# A minibinder interface on Gp37

A lysine stands out from a helix of the target, the Gp37 protein of Pseudomonadota, beside a site formed by strands and aromatic loop residues. A 69-residue minibinder lays its first helix across this site. All structures and binding outcomes here are computed predictions, not measurements.

Target sequence: MASTVEILDAVLQRLQLKLPQLASEYFPESPKNYRLNHPTGALLLSYISSQFDETIDTHFIAQPRTIKLSITVVVRQLNGRGGVIEVLDLARRAVVGFKPPDCKKIRAVSEKFLGQNADLWQYALDISTSGILVEDEEVGTEHPLTVVNYEEAP

Starting binder: GLSPEERLRGQAVIFLFAITGALSKEELDELDRDPNRYEIAFRAFERSQAAGDLSAENLARVVRELAAQ

Co-folded model of the target and the binder:
Amino acid sequence: MASTVEILDAVLQRLQLKLPQLASEYFPESPKNYRLNHPTGALLLSYISSQFDETIDTHFIAQPRTIKLSITVVVRQLNGRGGVIEVLDLARRAVVGFKPPDCKKIRAVSEKFLGQNADLWQYALDISTSGILVEDEEVGTEHPLTVVNYEEAP
Amino acid sequence: GLSPEERLRGQAVIFLFAITGALSKEELDELDRDPNRYEIAFRAFERSQAAGDLSAENLARVVRELAAQ
């Protein structure tokens, strides 16, 4: 099962591959110090949260996991080619349907206006994927689990 | 506390101040020292969105109001 960091890295690399004309990076740890040096704009990836549901109908831990991510889009132009609306479309197209390691295809959740001034527009594209968290059982203790992880109940 | 989504929105507001200059560097540094900075920023976003004005100038004005309380 891929780590959260591996999942995030895959999504970031996908954005960098599909939208090389923008600066795709992780959302800064210290937002007050960020400088937008790219002439067009940036895509900033954030991990929002995971929800872990109860273990699936078994006697071992296999929990459905819903993973929420956000892409903060900052662009120097609102309208037309290269504007923030087109960038949102391109970013959505780049990630929707992409499968991060050990995850289902990414789906879009919402797009939201976050703010602006005369020269910059900021939106969020929120996305989600899912997978199954399975307990780490690397040491070969699977003797009864190969056949009997699921049983018929009377 | 803030949900993870609400915290991210607060971070995005602070990010917007940094890239637009709507708060001065001194004001940003002061806000950054406040342990409630993301809540202040998120509540400013919430209020500004309800008022229909998400300009960096209005967000900064509301942050200053909330930080003074």

Every mutation is in the binder. Each candidate is compared with the baseline, the best design so far.

## Helix 1 and the target strands

The first candidate combines p.Arg9Glu and p.Ala12Pro. Arg9 rests on target Leu114 and forms a salt bridge with target Asp126, while Ala12 makes a backbone hydrogen bond with target Gln122. Carrying both, the binder is predicted to attach far less firmly. No reliable pose emerges. Charge repulsion and a proline-distorted helix are both plausible causes.

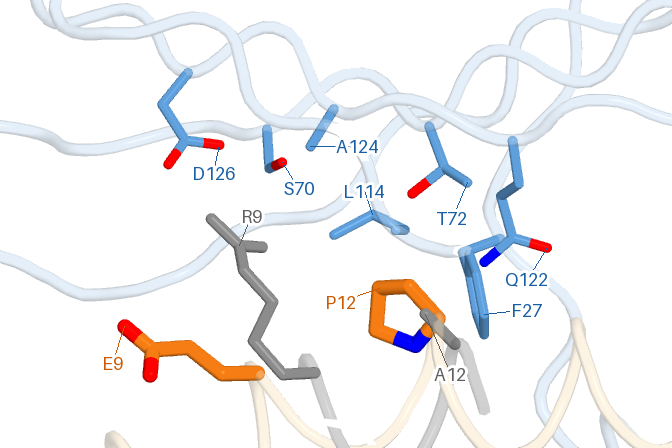
Mutations p.Arg9Glu and p.Ala12Pro, overlaid on the baseline pose near target Leu114, Gln122 and Asp126, with old side chains gray, new ones orange and target residues blue. Dashes in these pictures mark polar contacts in a single prediction; the discussion ignores those that don't recur across predictions.

Next, p.Ala12Tyr changes the same Gln122 partner, and p.Ser55Phe replaces a loop serine that grazes target Gln116. The computed outcome is strongly negative for binding. The binder cannot be placed with confidence; either ring may crowd the interface.

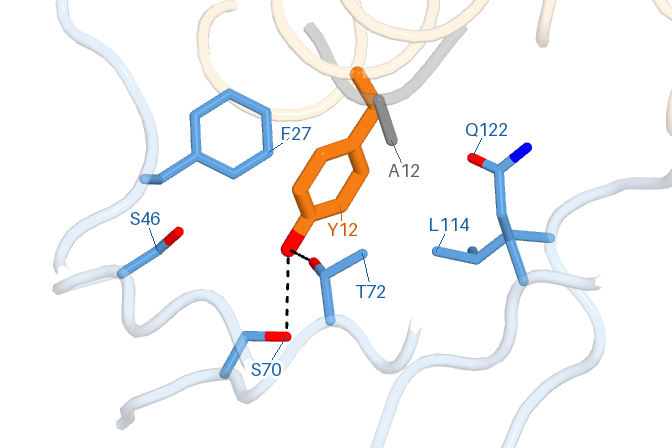
Mutation p.Ala12Tyr with target Phe27, Thr72, Leu114 and Gln122.

Mutation p.Glu5Ala removes a side chain that lies against target Ile48 and pairs with target Lys68. Predicted binding worsens sharply. Alanine only brushes Ile48 and forms no salt bridge, suggesting that glutamate contributes both reach and charge.

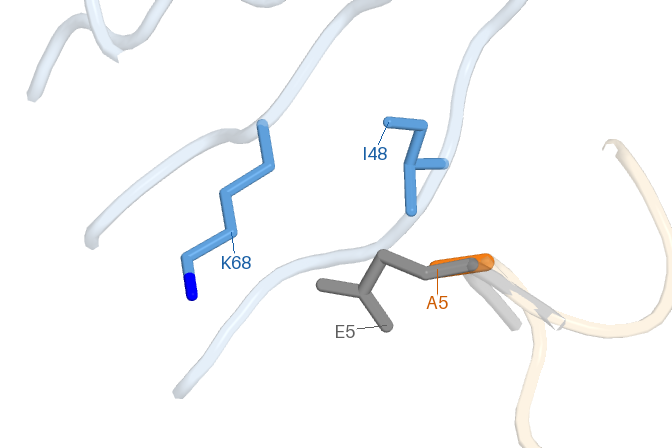
Mutation p.Glu5Ala with target Ile48 and Lys68.

## The target's helical lysine

Mutation p.Asp29Asn alters a helix 2 residue that forms a salt bridge with target Lys32. The binder is expected to attach less firmly. Asn29 hydrogen-bonds to the lysine instead, while binder Pro4 and Ile19 lose touch with target Ser49 and Tyr34, respectively. The missing charge may therefore be only part of the explanation.

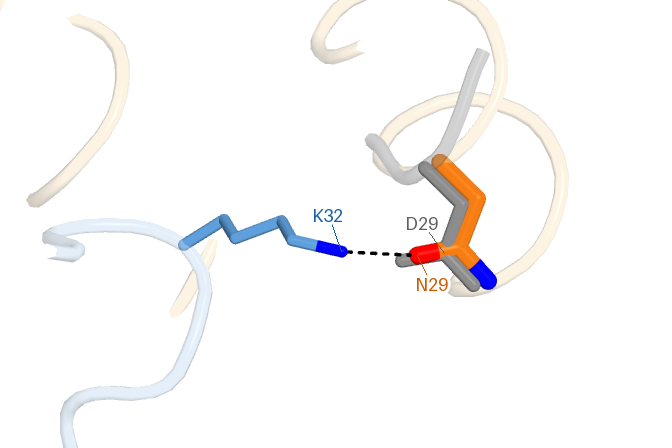
Mutation p.Asp29Asn with target Lys32.

## The strand edge and its surroundings

Mutations p.Leu16Asn and p.Phe45Leu arrive together. Leu16 covers target Gly115 and Gln122, and Phe45, in helix 3, meets target Leu114. Against the baseline, the computed effect on binding is strongly negative. No dependable pose remains. Both mutations shrink nonpolar surfaces, and this candidate cannot separate their effects.

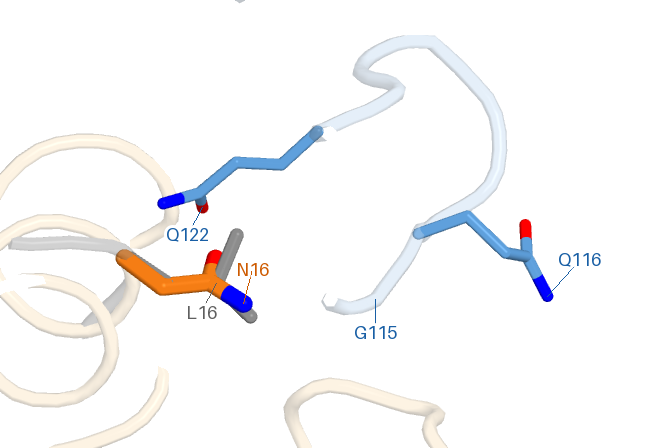
Mutation p.Leu16Asn with target Gly115, Gln116 and Gln122.

With p.Thr20Gln, the helix 1 residue touching target Asn117 grows longer. Modelled binding deteriorates greatly. The complex has no trustworthy arrangement; space may be limited here, but no contacts are available to show it.

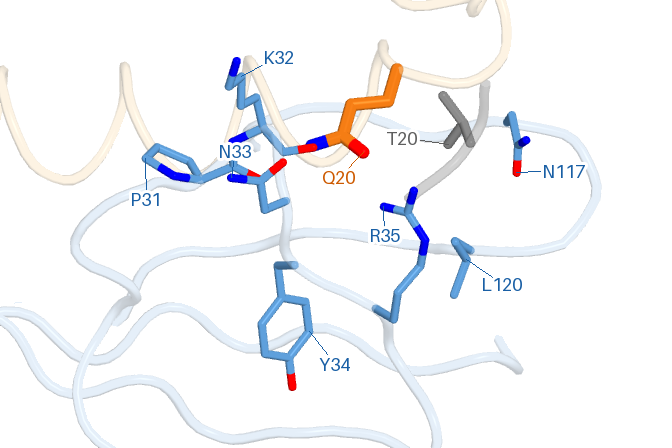
Mutation p.Thr20Gln, overlaid on the baseline pose near target Tyr34, Asn117 and Leu120.

Mutation p.Leu16Phe changes the side chain over target Gly115 and Gln122. The binder is predicted to attach more firmly, and this candidate becomes the baseline. Phe16 retains both contacts and adds target Gln116, probably because a broad ring fills the space that glycine leaves open. Binder Ile19 gains target Leu36, and binder Leu54 gains target Leu114 as binder Arg9 loses it.

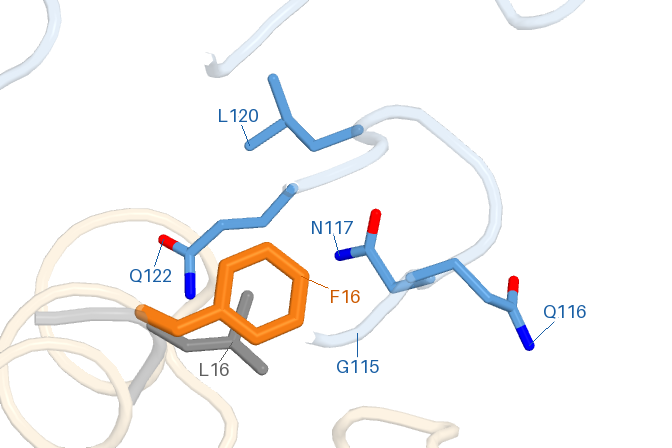
Mutation p.Leu16Phe with target Gly115, Gln116 and Gln122.

In helix 3, p.Tyr38Val and p.Gln49Val replace residues that only skim target Pro31 and Phe113, respectively. The computed outcome is negative for binding. Neither valine makes lasting contact. Binder Ile14 also loses target Pro31 and Lys32, and binder Ile19 loses target Leu36, so the mutations may disturb the seating of helix 1.

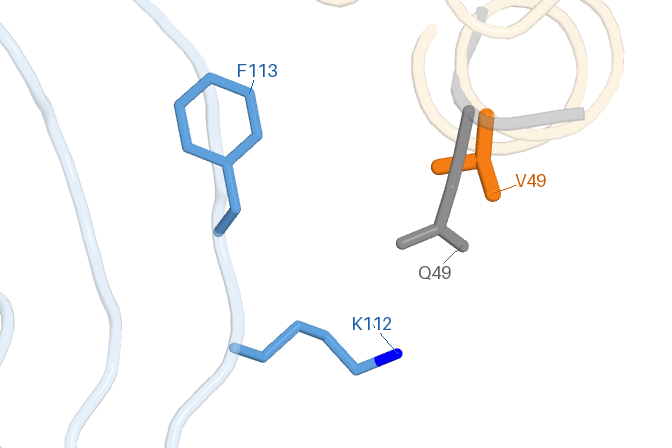
Mutation p.Gln49Val with target Lys112 and Phe113.

Mutation p.Leu54Glu affects a loop residue that lies on target Phe113 and Leu114 and shares a backbone hydrogen bond with target Gln116. Predicted binding worsens. Glu54 keeps that bond and Phe113 but loses Leu114, suggesting that a carboxylate covers this nonpolar patch poorly.

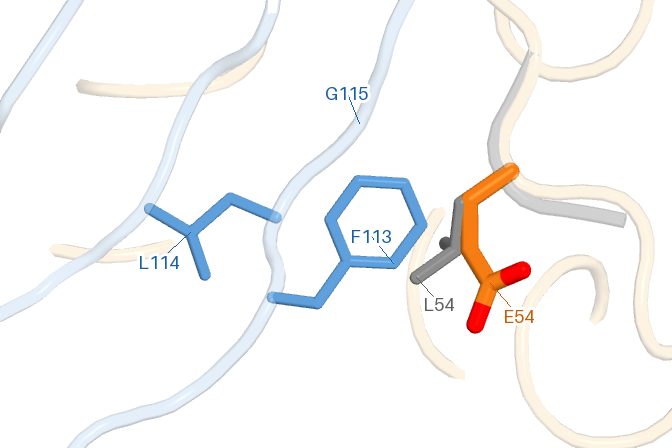
Mutation p.Leu54Glu with target Phe113 and Leu114.

Mutation p.Phe16Asn replaces the ring spanning target Gly115, Gln116 and Gln122. The binder is expected to attach much less firmly. No credible pose is found. Asparagine now acts alone, supporting the inference that position 16 needs nonpolar bulk.

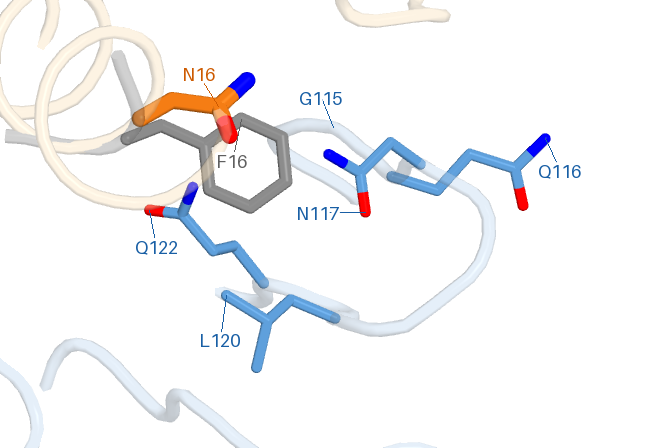
Mutation p.Phe16Asn with target Gly115, Gln116 and Gln122.

In helix 4, p.Ala56Ser alters a residue whose backbone hydrogen-bonds to that of target Gln116. The computed outcome is essentially flat for binding, and the baseline stands. Serine preserves the bond, as is reasonable for an interaction that uses no side-chain atoms.

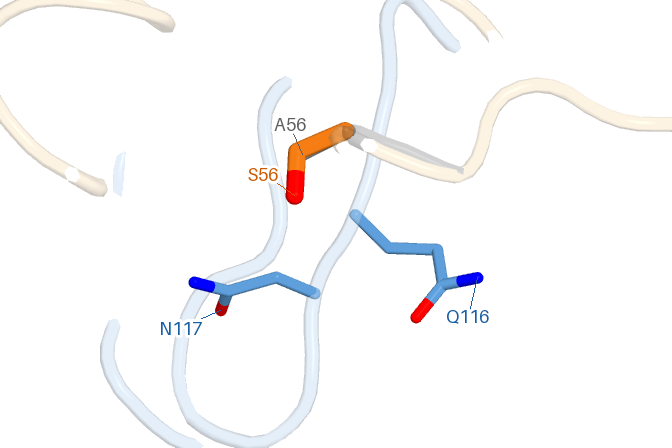
Mutation p.Ala56Ser with target Gln116 and Asn117.

Mutation p.Leu54Thr revisits the leucine on target Phe113 and Leu114. Modelled binding falls steeply. The backbone bond to target Gln116 survives and binder Phe15 gains target Gln122, but Thr54 reaches neither nonpolar partner. Its branched side chain is probably too short.

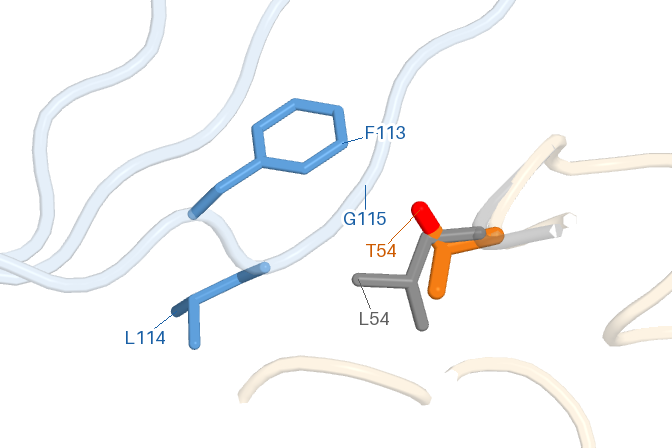
Mutation p.Leu54Thr with target Phe113 and Leu114.

Mutation p.Gln49Ser shortens the glutamine that grazes target Phe113. The binder is predicted to attach about as firmly, leaving the baseline unchanged. The serine has no persistent target contact, so that light touch seems dispensable. This points toward Tyr38 in the earlier valine pair, although neither valine is tested alone.

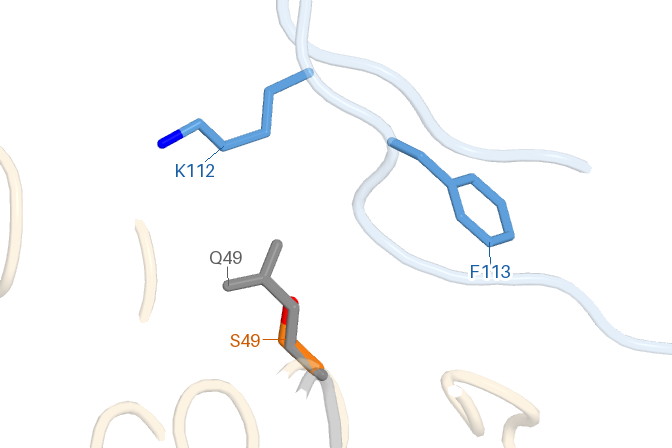
Mutation p.Gln49Ser with target Lys112 and Phe113.

## The target's aromatic loops

Mutations p.Gln11Met and p.Ala12Gln change neighbors in helix 1. Gln11 leans on target Phe27, and Ala12 makes its backbone bond with target Gln122. The computed outcome is positive for binding, and the pair joins Phe16 in the baseline. Met11 covers target Phe27 and Pro31. Gln12 keeps the backbone bond, meets target Phe27 and Leu114, and hydrogen-bonds to target Thr72. Binder Phe15 gains target Gln122, while binder Arg9 regains target Leu114 but loses its salt bridge. The flexible side chains likely fill the interface better, though neither can be credited alone.

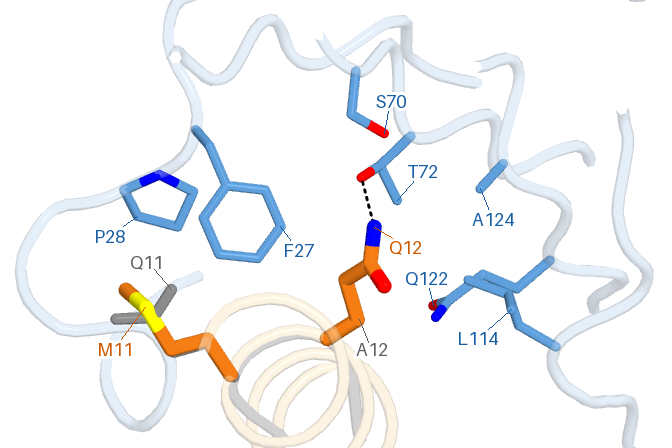
Mutations p.Gln11Met and p.Ala12Gln with target Phe27, Thr72, Leu114 and Gln122.

Mutations p.Met11Arg and p.Leu54Lys replace the methionine on target Phe27 and Pro31 and the leucine on target Phe113 and Leu114. Predicted binding holds, and the baseline is retained. Both keep those contacts, presumably through their long hydrocarbon stems. Arg11 adds hydrogen bonds to the target backbone at Pro28 and Glu29, and Lys54 does so at Phe113, while binder Phe15 loses target Gln122. The cost of stripping water from charged groups may offset the new bonds.

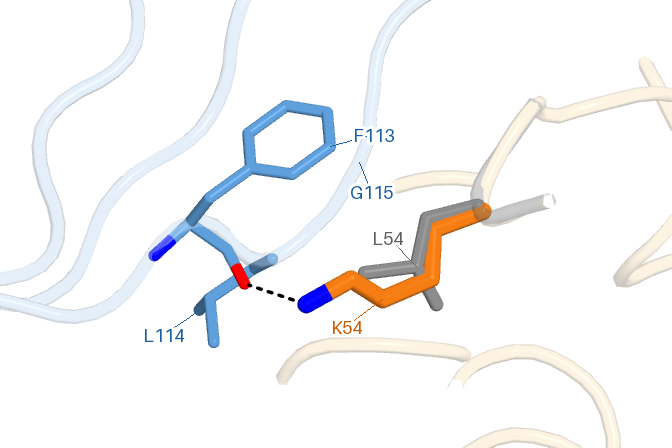
Mutation p.Leu54Lys with target Phe113, Leu114 and Gly115.

Mutation p.Phe15Met replaces a ring nestled among target Phe27, Pro28, Tyr34, Leu44, Val74 and Gln122, while p.Asp29Gln changes the salt-bridge partner of target Lys32. The binder is expected to attach with similar firmness, so neither is adopted. Met15 trades target Val74 and Gln122 for Pro31, binder Leu8 gains target Phe27, and Gln29 makes no stable contact. Methionine appears to suit the pocket, and the salt bridge is not essential in this setting. The contacts do not explain why Asn29 fares worse.

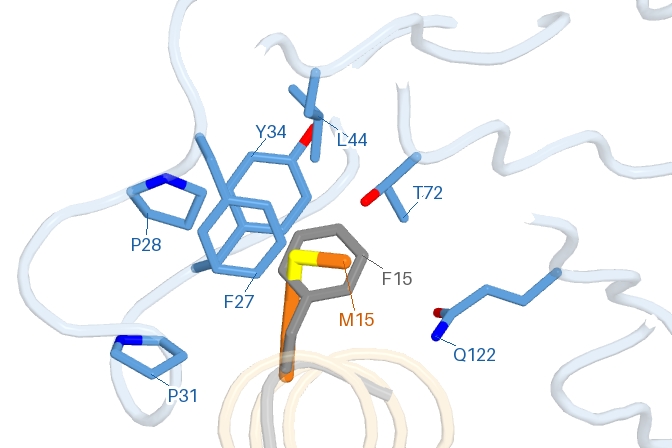
Mutation p.Phe15Met with target Phe27, Pro31, Tyr34 and Leu44.

## The whole interface

The best design carries p.Gln11Met, p.Ala12Gln and p.Leu16Phe. It has a confidently modelled interface and is predicted to bind far better than the start.

Final binder: GLSPEERLRGMQVIFFFAITGALSKEELDELDRDPNRYEIAFRAFERSQAAGDLSAENLARVVRELAAQ

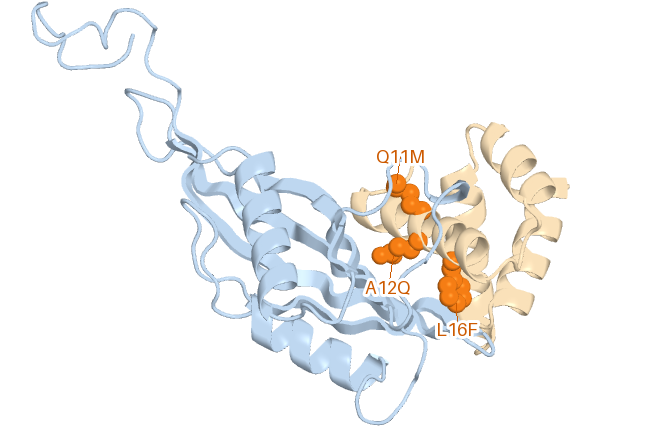
The final complex, with the target pale blue, the binder pale orange and the mutated side chains as orange spheres.

The predictions favor a largely nonpolar face on binder helix 1: an aromatic ring at 16 over target Gly115, phenylalanine or possibly methionine at 15, and long, flexible side chains at 11 and 12 around target Phe27. Binder position 54 needs enough hydrocarbon length to cover target Phe113 and Leu114. At the margins, the models favor binder Glu5 against target Lys68, threonine over glutamine at 20, and aspartate over asparagine at 29. Binder positions 49 and 56 tolerate serine.

The predictions disfavor alanine at binder position 5, asparagine at 16, and threonine or glutamate at 54. Proline or tyrosine at 12 and valine at 38 are also suspect, although each is tested only alongside another mutation.